The target is UDP-3-O-[3-hydroxymyristoyl] glucosamine N-acyltransferase from Pasteurellaceae.

Target sequence: MQKSYSLQELANQIGATLRGNADTVVANIAPLDKAQAHQLTFISNVKFRPLLKESQAGVLVVSEADVEFCAKESNLLIVKDPYVAYAILAQYMDSTPKAAKGIAPSAVISDGVSLGENVSIGANSVIEEGAILGDNVIIGANCFVGKTQKLLPVRNFGRM

Starting minibinder: DYEVKRIRNSDGTFQMTVADDGWYFTFFQRNGRLMAKGEREDDDGLIFFDLANINIDHLVIYLAQFMGMSEEEARRIIEEAKANQ

In silico complex, binder last:
Amino acid sequence: MQKSYSLQELANQIGATLRGNADTVVANIAPLDKAQAHQLTFISNVKFRPLLKESQAGVLVVSEADVEFCAKESNLLIVKDPYVAYAILAQYMDSTPKAAKGIAPSAVISDGVSLGENVSIGANSVIEEGAILGDNVIIGANCFVGKTQKLLPVRNFGRM
Amino acid sequence: DYEVKRIRNSDGTFQMTVADDGWYFTFFQRNGRLMAKGEREDDDGLIFFDLANINIDHLVIYLAQFMGMSEEEARRIIEEAKANQ
Repeated sequence: MQKSYSLQELANQIGATLRGNADTVVANIAPLDKAQAHQLTFISNVKFRPLLKESQAGVLVVSEADVEFCAKESNLLIVKDPYVAYAILAQYMDSTPKAAKGIAPSAVISDGVSLGENVSIGANSVIEEGAILGDNVIIGANCFVGKTQKLLPVRNFGRM
Repeated sequence: DYEVKRIRNSDGTFQMTVADDGWYFTFFQRNGRLMAKGEREDDDGLIFFDLANINIDHLVIYLAQFMGMSEEEARRIIEEAKANQ
């Protein structure tokens, strides 16, 4: 089954600042140089910045420093660490069955984790110390969220 | 420009780390499952993948764009990590 995801839904999962049309949908992920209107892609390594201006991607996951290299019409999810955000979104898309409400009994949630309203965490997932999960975040089964990761509706990744 | 370090641990498990300029991608075992993590020297965030539960094409894209290598090269690295378990 091919599920589609609104940019607003994706922004909520990673606490991104969204620029562009929040109702745009994407269905899957593609490499930066090949992504089309129905696909999400990302940039991490700055050597790929020249590809941003002409990108046809439905949405680009970028850092604030990357924004000036993007076309004005591009839809952006702006985060501190695009490589972190991509990993979260890829796992979210890979485990997209509606998670059961709540936290699976086999999930391991370390001390110092903050959980928002309506968070779901699948079986055997591990949330490490200091992570912050905002409202409506869904973590699938067998996932890891590392120390100090912040998944907030307000984009505060790595404000430390 | 990246380096690959390969370690066979005394318990028989295999660890493989791709490193470039403060960027690290490590394949390792946890509870008998092949895991991968990406990390950056200047940030204390960690992201883990369970290779049994991720779309391998997404992992190839991730590693390639994370380390600045070709998708073919990233796929070879992932397959090496899987094969040496």

Every structure here is a prediction, and every binding outcome is computed from those structures rather than measured.

## Candidate 1

We change the binder's methionine 35 to phenylalanine, glycine 38 to alanine, arginine 40 to histidine and tyrosine 62 to asparagine. Computed binding goes down sharply, and the complex cannot be modelled reliably.

In the incumbent, our best design so far, Arg40 forms a salt bridge with target Asp81, while Tyr62 lies against target Tyr83 and Tyr86. Shorter replacements plausibly sacrifice both interactions, though we cannot blame any single change.

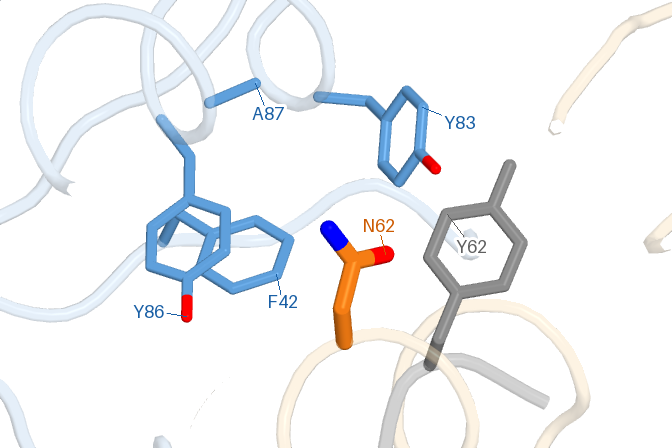
Tyrosine 62 to asparagine near target Phe42, Tyr83 and Tyr86, with the old side chain gray, the new one orange and target residues blue. Each close-up shows one of several predicted models, with close polar atoms joined by dashes; the text goes by what most predictions agree on, which may be fewer bonds.

## Candidate 2

Here arginine 30 goes to asparagine and glycine 45 to alanine. Predicted affinity is essentially unchanged.

Arg30 only grazes target Phe144, whereas asparagine hydrogen-bonds to its backbone. The binder repositions and its Asp20 pairs with target Lys47, but its Asn55 loses a backbone hydrogen bond to target Asp94. Gains and losses may cancel, and the incumbent stays.

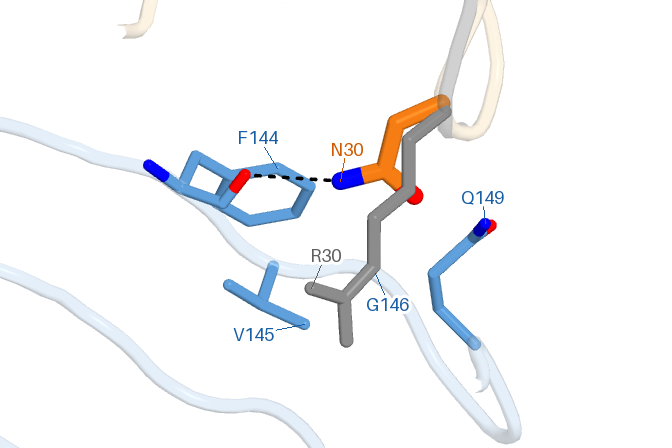
Arginine 30 to asparagine near target Phe144 and Gln149, with the old binder overlaid on the new pose.

## Candidate 3

Changing phenylalanine 48 to lysine and isoleucine 61 to phenylalanine is predicted to weaken binding greatly. No dependable placement emerges.

The incumbent's Phe48 rests on target Phe144, and its Ile61, in the first helix, fits against target Ile29, Ala30 and Pro31. Lysine puts a charge at a greasy contact, and a ring at 61 may be too bulky.

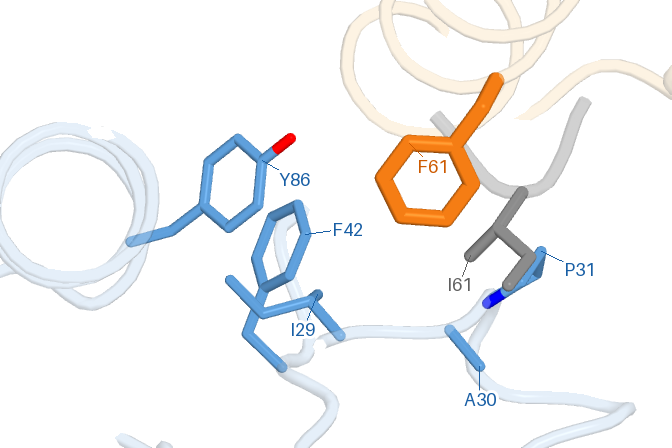
Isoleucine 61 to phenylalanine beside target Ile29, Ala30 and Pro31.

## Candidate 4

With isoleucine 47 to tyrosine and phenylalanine 66 to tyrosine, computed binding holds level.

The binder's strand residue Ile47 touches target Val84, Ala87 and Gln149; tyrosine leaves these and just brushes target Phe144. The new Tyr66 stays against target Tyr83 and adds a backbone hydrogen bond to target Asn45, perhaps compensating. We keep the incumbent.

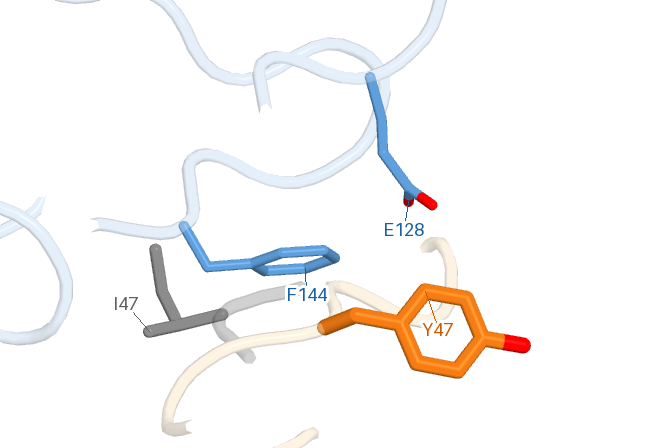
Isoleucine 47 to tyrosine near target Glu128 and Phe144, with the old binder overlaid on the new pose.

## Candidate 5

Next come leucine 46 to alanine and isoleucine 47 to methionine. Predicted affinity hardly moves, so neither is kept.

The binder's loop loses its backbone hydrogen bond from position 46 to target Gly146. Methionine, flexible and hydrophobic, still covers target Val84 and Ala87 and also reaches Tyr83. That patch seems to accept more than one nonpolar shape.

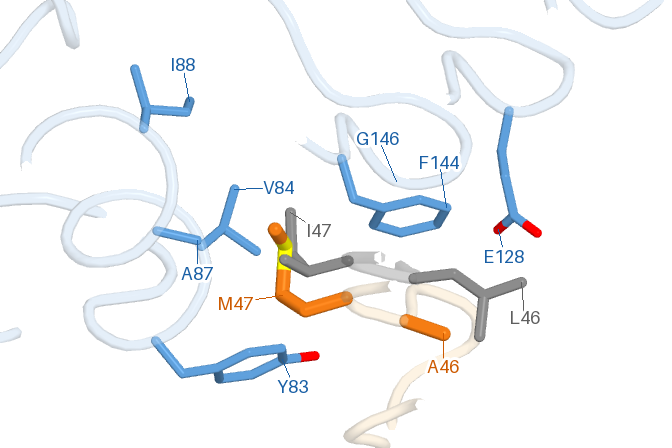
Isoleucine 47 to methionine and leucine 46 to alanine, near target Tyr83, Val84, Ala87 and Gly146.

## Candidate 6

This candidate combines arginine 40 to histidine with isoleucine 61 to phenylalanine. It is expected to be a much weaker binder, and its position on the target is uncertain.

Histidine is short and mostly neutral, a poor substitute for arginine opposite target Asp81, and phenylalanine may crowd target Ile29 and Pro31. Both have appeared in earlier large losses, but neither has been tested alone.

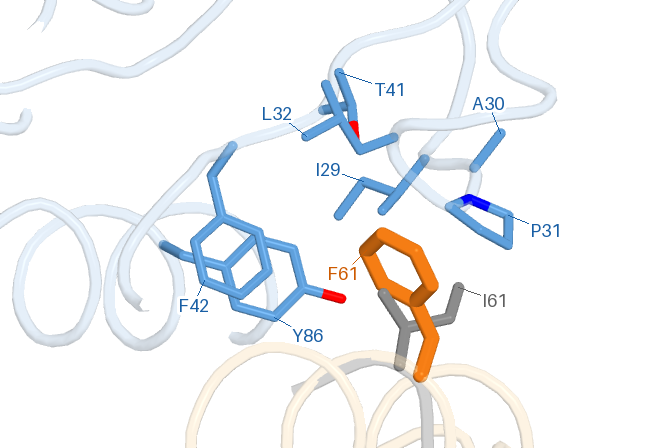
Isoleucine 61 to phenylalanine near target Ile29, Ala30 and Pro31, with the variant overlaid on the earlier design's pose.

## Candidate 7

We try alanine 64 to threonine and glutamate 71 to aspartate. Predicted affinity decreases, leaving no trustworthy model of the complex.

The incumbent's Ala64 sits just within reach of target Phe48, where a branched side chain might not fit. Its Glu71 touches target Pro31 and pairs with Lys34, close to the negative Asp33. Shortening that acid might upset the balance of charges.

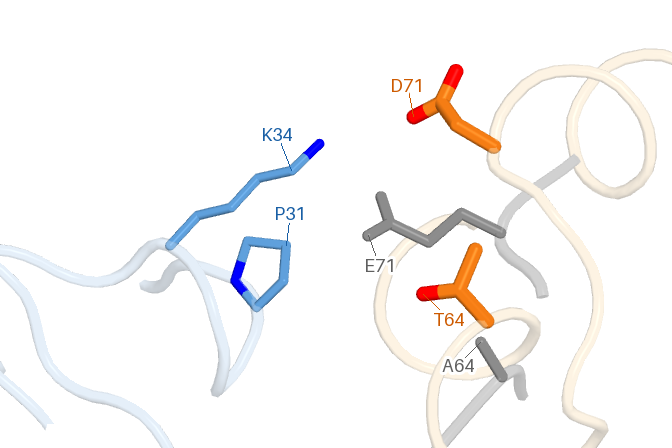
Glutamate 71 to aspartate and alanine 64 to threonine, shown with target Pro31 and Lys34.

## Candidate 8

Now tryptophan 23 goes to tyrosine, as does arginine 30. Computed binding goes down, and the binder finds no convincing placement.

The incumbent's Trp23 leans on target Tyr83, while its Arg30 contributes little contact. Tyrosine keeps position 23 aromatic, and the old contacts do not explain the drop.

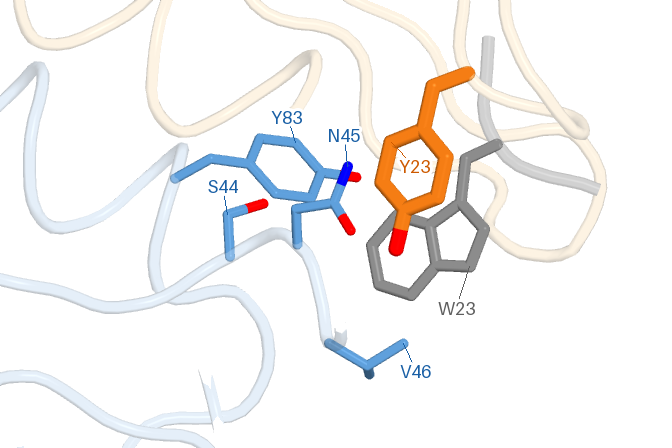
Tryptophan 23 to tyrosine near target Asn45 and Tyr83.

## Candidate 9

Arginine 30 to lysine, glutamate 39 to lysine, aspartate 43 to lysine and phenylalanine 48 to valine together leave predicted affinity about where it was.

The binder settles differently. Its Lys43 turns a like-charge encounter with target Asp81 into a salt bridge, but Val48 gives up target Phe144, possibly offsetting that gain. The other new lysines make no lasting contact. The incumbent remains.

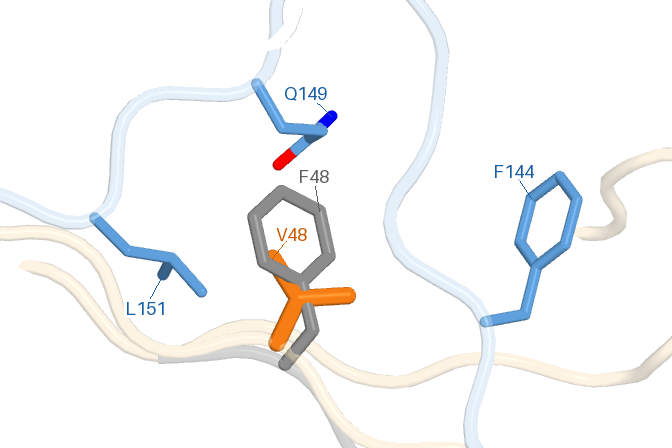
Phenylalanine 48 to valine near target Phe144, Gln149 and Leu151, with the old binder overlaid on the new pose.

## Candidate 10

We change arginine 40 to aspartate and glutamine 65 to glutamate. Predicted affinity is far lower, with no reliable bound structure.

Aspartate would face target Asp81 with the same charge. The incumbent's Gln65 hydrogen-bonds to the backbone of target Leu32 and Phe42. Its amide can donate hydrogen bonds, which charged glutamate cannot, so either change could be costly.

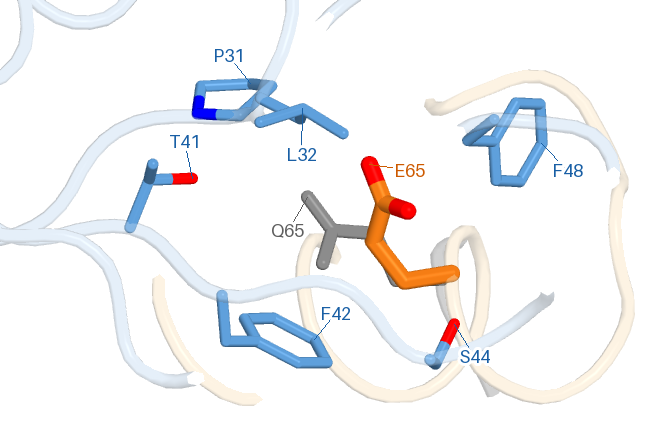
Glutamine 65 to glutamate near target Leu32, Phe42 and Phe48.

## Candidate 11

For aspartate 44 to glutamine with glutamate 71 to proline, computed binding stays about the same, and we keep neither.

The binder's position 44 hardly engages the target either way. Pro71 retains contact with target Pro31 while shedding both the attraction to Lys34 and the repulsion from Asp33. That salt bridge therefore looks dispensable, which makes it a doubtful explanation for candidate 7.

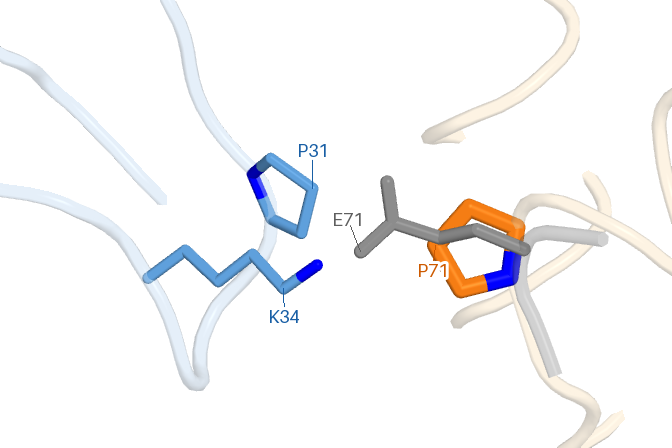
Glutamate 71 to proline beside target Pro31 and Lys34.

## Candidate 12

Arginine 30 to histidine and leucine 46 to glutamine are predicted to leave binding much as it is.

The new His30 rests against target Phe144, the binder's backbone at 46 switches its hydrogen bond from target Gly146 to Gln149, and binder Asp44 pairs with target Lys150. Rearranging contacts here seems to buy little, and the incumbent stands.

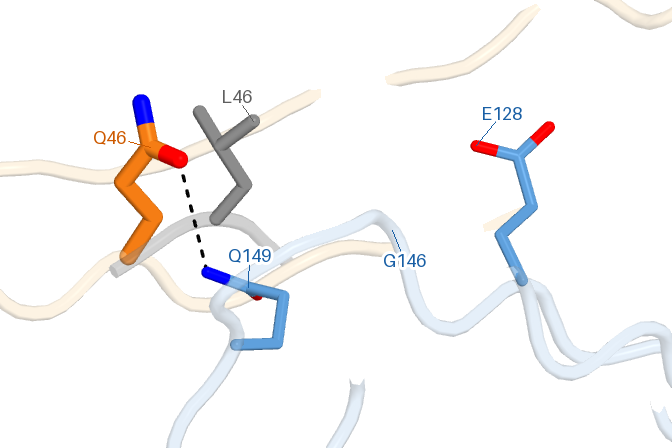
Leucine 46 to glutamine near target Gly146 and Gln149.

## Candidate 13

Here we make tryptophan 23 to leucine and glutamate 41 to aspartate. Predicted affinity increases, and both changes carry forward in a new incumbent.

Leu23 gives up the contact with target Tyr83 and only skims target Asn45, while position 41 has no persistent contact before or after. Binder Phe66 gains a backbone hydrogen bond to target Asn45. The helix may seat better, but candidate 4 gained a similar bond without benefit, so the cause is unclear.

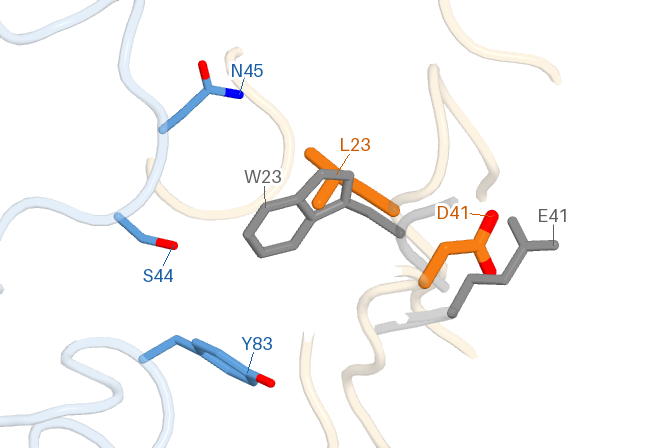
Tryptophan 23 to leucine and glutamate 41 to aspartate, shown with target Ser44, Asn45 and Tyr83.

## Candidate 14

On that design, isoleucine 47 to valine and phenylalanine 48 to leucine make no real difference to predicted affinity.

Val47 preserves contact with target Val84 and Ala87 and adds Tyr83. Leu48 stays against target Phe144, and its backbone hydrogen-bonds to target Gln91. Smaller hydrophobic residues appear adequate here, but the incumbent is retained.

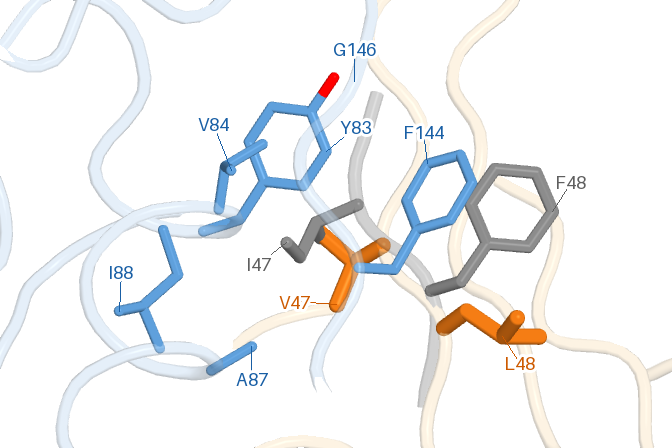
Isoleucine 47 to valine and phenylalanine 48 to leucine, near target Val84, Ala87 and Phe144.

## Candidate 15

We combine glycine 38 to alanine, glycine 45 to proline, leucine 46 to glycine and phenylalanine 49 to leucine. Computed binding goes up substantially, and this becomes the incumbent.

Ala38 presses a methyl group against target Tyr83, which glycine scarcely reached. Leu49 keeps target Ala87 and adds Gln91. The loop's Pro45 drops a backbone hydrogen bond to target Tyr83, and Gly46 makes only glancing contact.

Elsewhere, binder Arg40 regains its salt bridge to target Asp81, and binder Asp43 no longer sits close to that acid. The backbone of binder Asp50 bonds to target Gln91, while binder Phe48 leaves target Phe144. The reshaped loop may let the strands fit more snugly, though credit belongs to the group. Ala38 also appeared in candidate 1, suggesting that the other changes caused that loss.

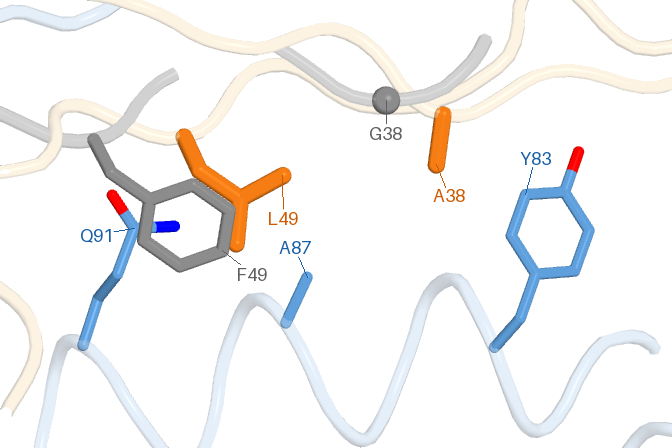
Phenylalanine 49 to leucine and glycine 38 to alanine, against target Tyr83, Ala87 and Gln91.

## Candidate 16

Arginine 40 to phenylalanine with isoleucine 47 to valine is predicted to weaken binding, so the incumbent stays.

Phe40 still touches target Tyr83 but cannot form a salt bridge with Asp81. Val47 loses target Ala87, and binder Asp50 loses its bond to target Gln91, although binder Glu71 pairs with target Lys34. Valine was tolerated in candidate 14, making the missing arginine the likelier cause.

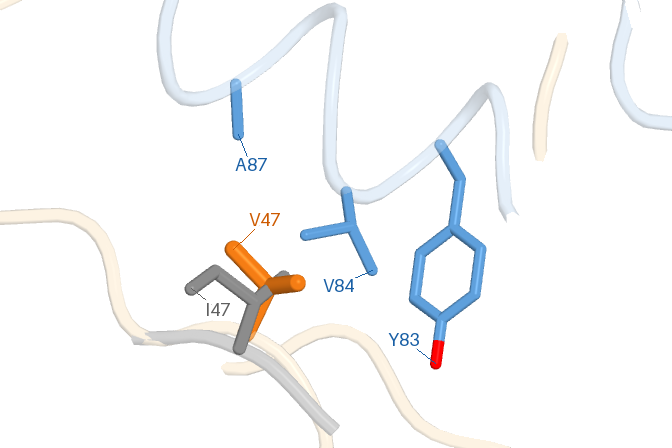
Isoleucine 47 to valine near target Tyr83, Val84 and Ala87, with the old binder overlaid on the new pose.

## What the predictions favor

The best design is candidate 15, which includes the changes from candidate 13. It has a confidently modelled interface and far higher predicted affinity than the start.

Final sequence: DYEVKRIRNSDGTFQMTVADDGLYFTFFQRNGRLMAKAERDDDDPGIFLDLANINIDHLVIYLAQFMGMSEEEARRIIEEAKANQ

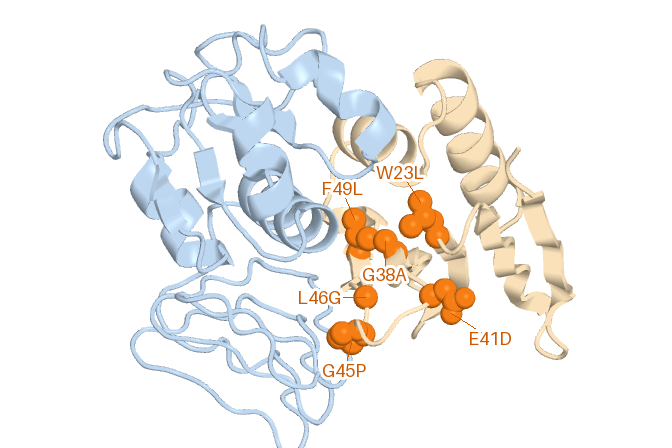
The final complex, with the target pale blue, the binder pale orange and side chains that differ from the start as orange spheres.

The predictions favor nonpolar cover for the target helix bearing Tyr83, Val84 and Ala87. The binder supplies it with a small alanine at 38, aliphatic side chains at 47 and 49, and aromatic rings at 62 and 66. Arginine suits binder position 40, pairing with target Asp81 while lying against Tyr83; every candidate replacing it has lower predicted affinity, always alongside other changes.

On the binder's first helix, the models favor Ile61 against target Ile29 through Pro31, Gln65 bonding to the backbone of target Leu32 and Phe42, and His58 bonding to target Asp94. The binder's backbone at 48 and 50 engages target Gln91, while contacts around target Phe144 appear optional.

The changes to avoid, each inferred from combinations, are losing the positive charge at binder position 40, a bulky ring at 61, a small polar residue at 62, and a charge at 48 or 65.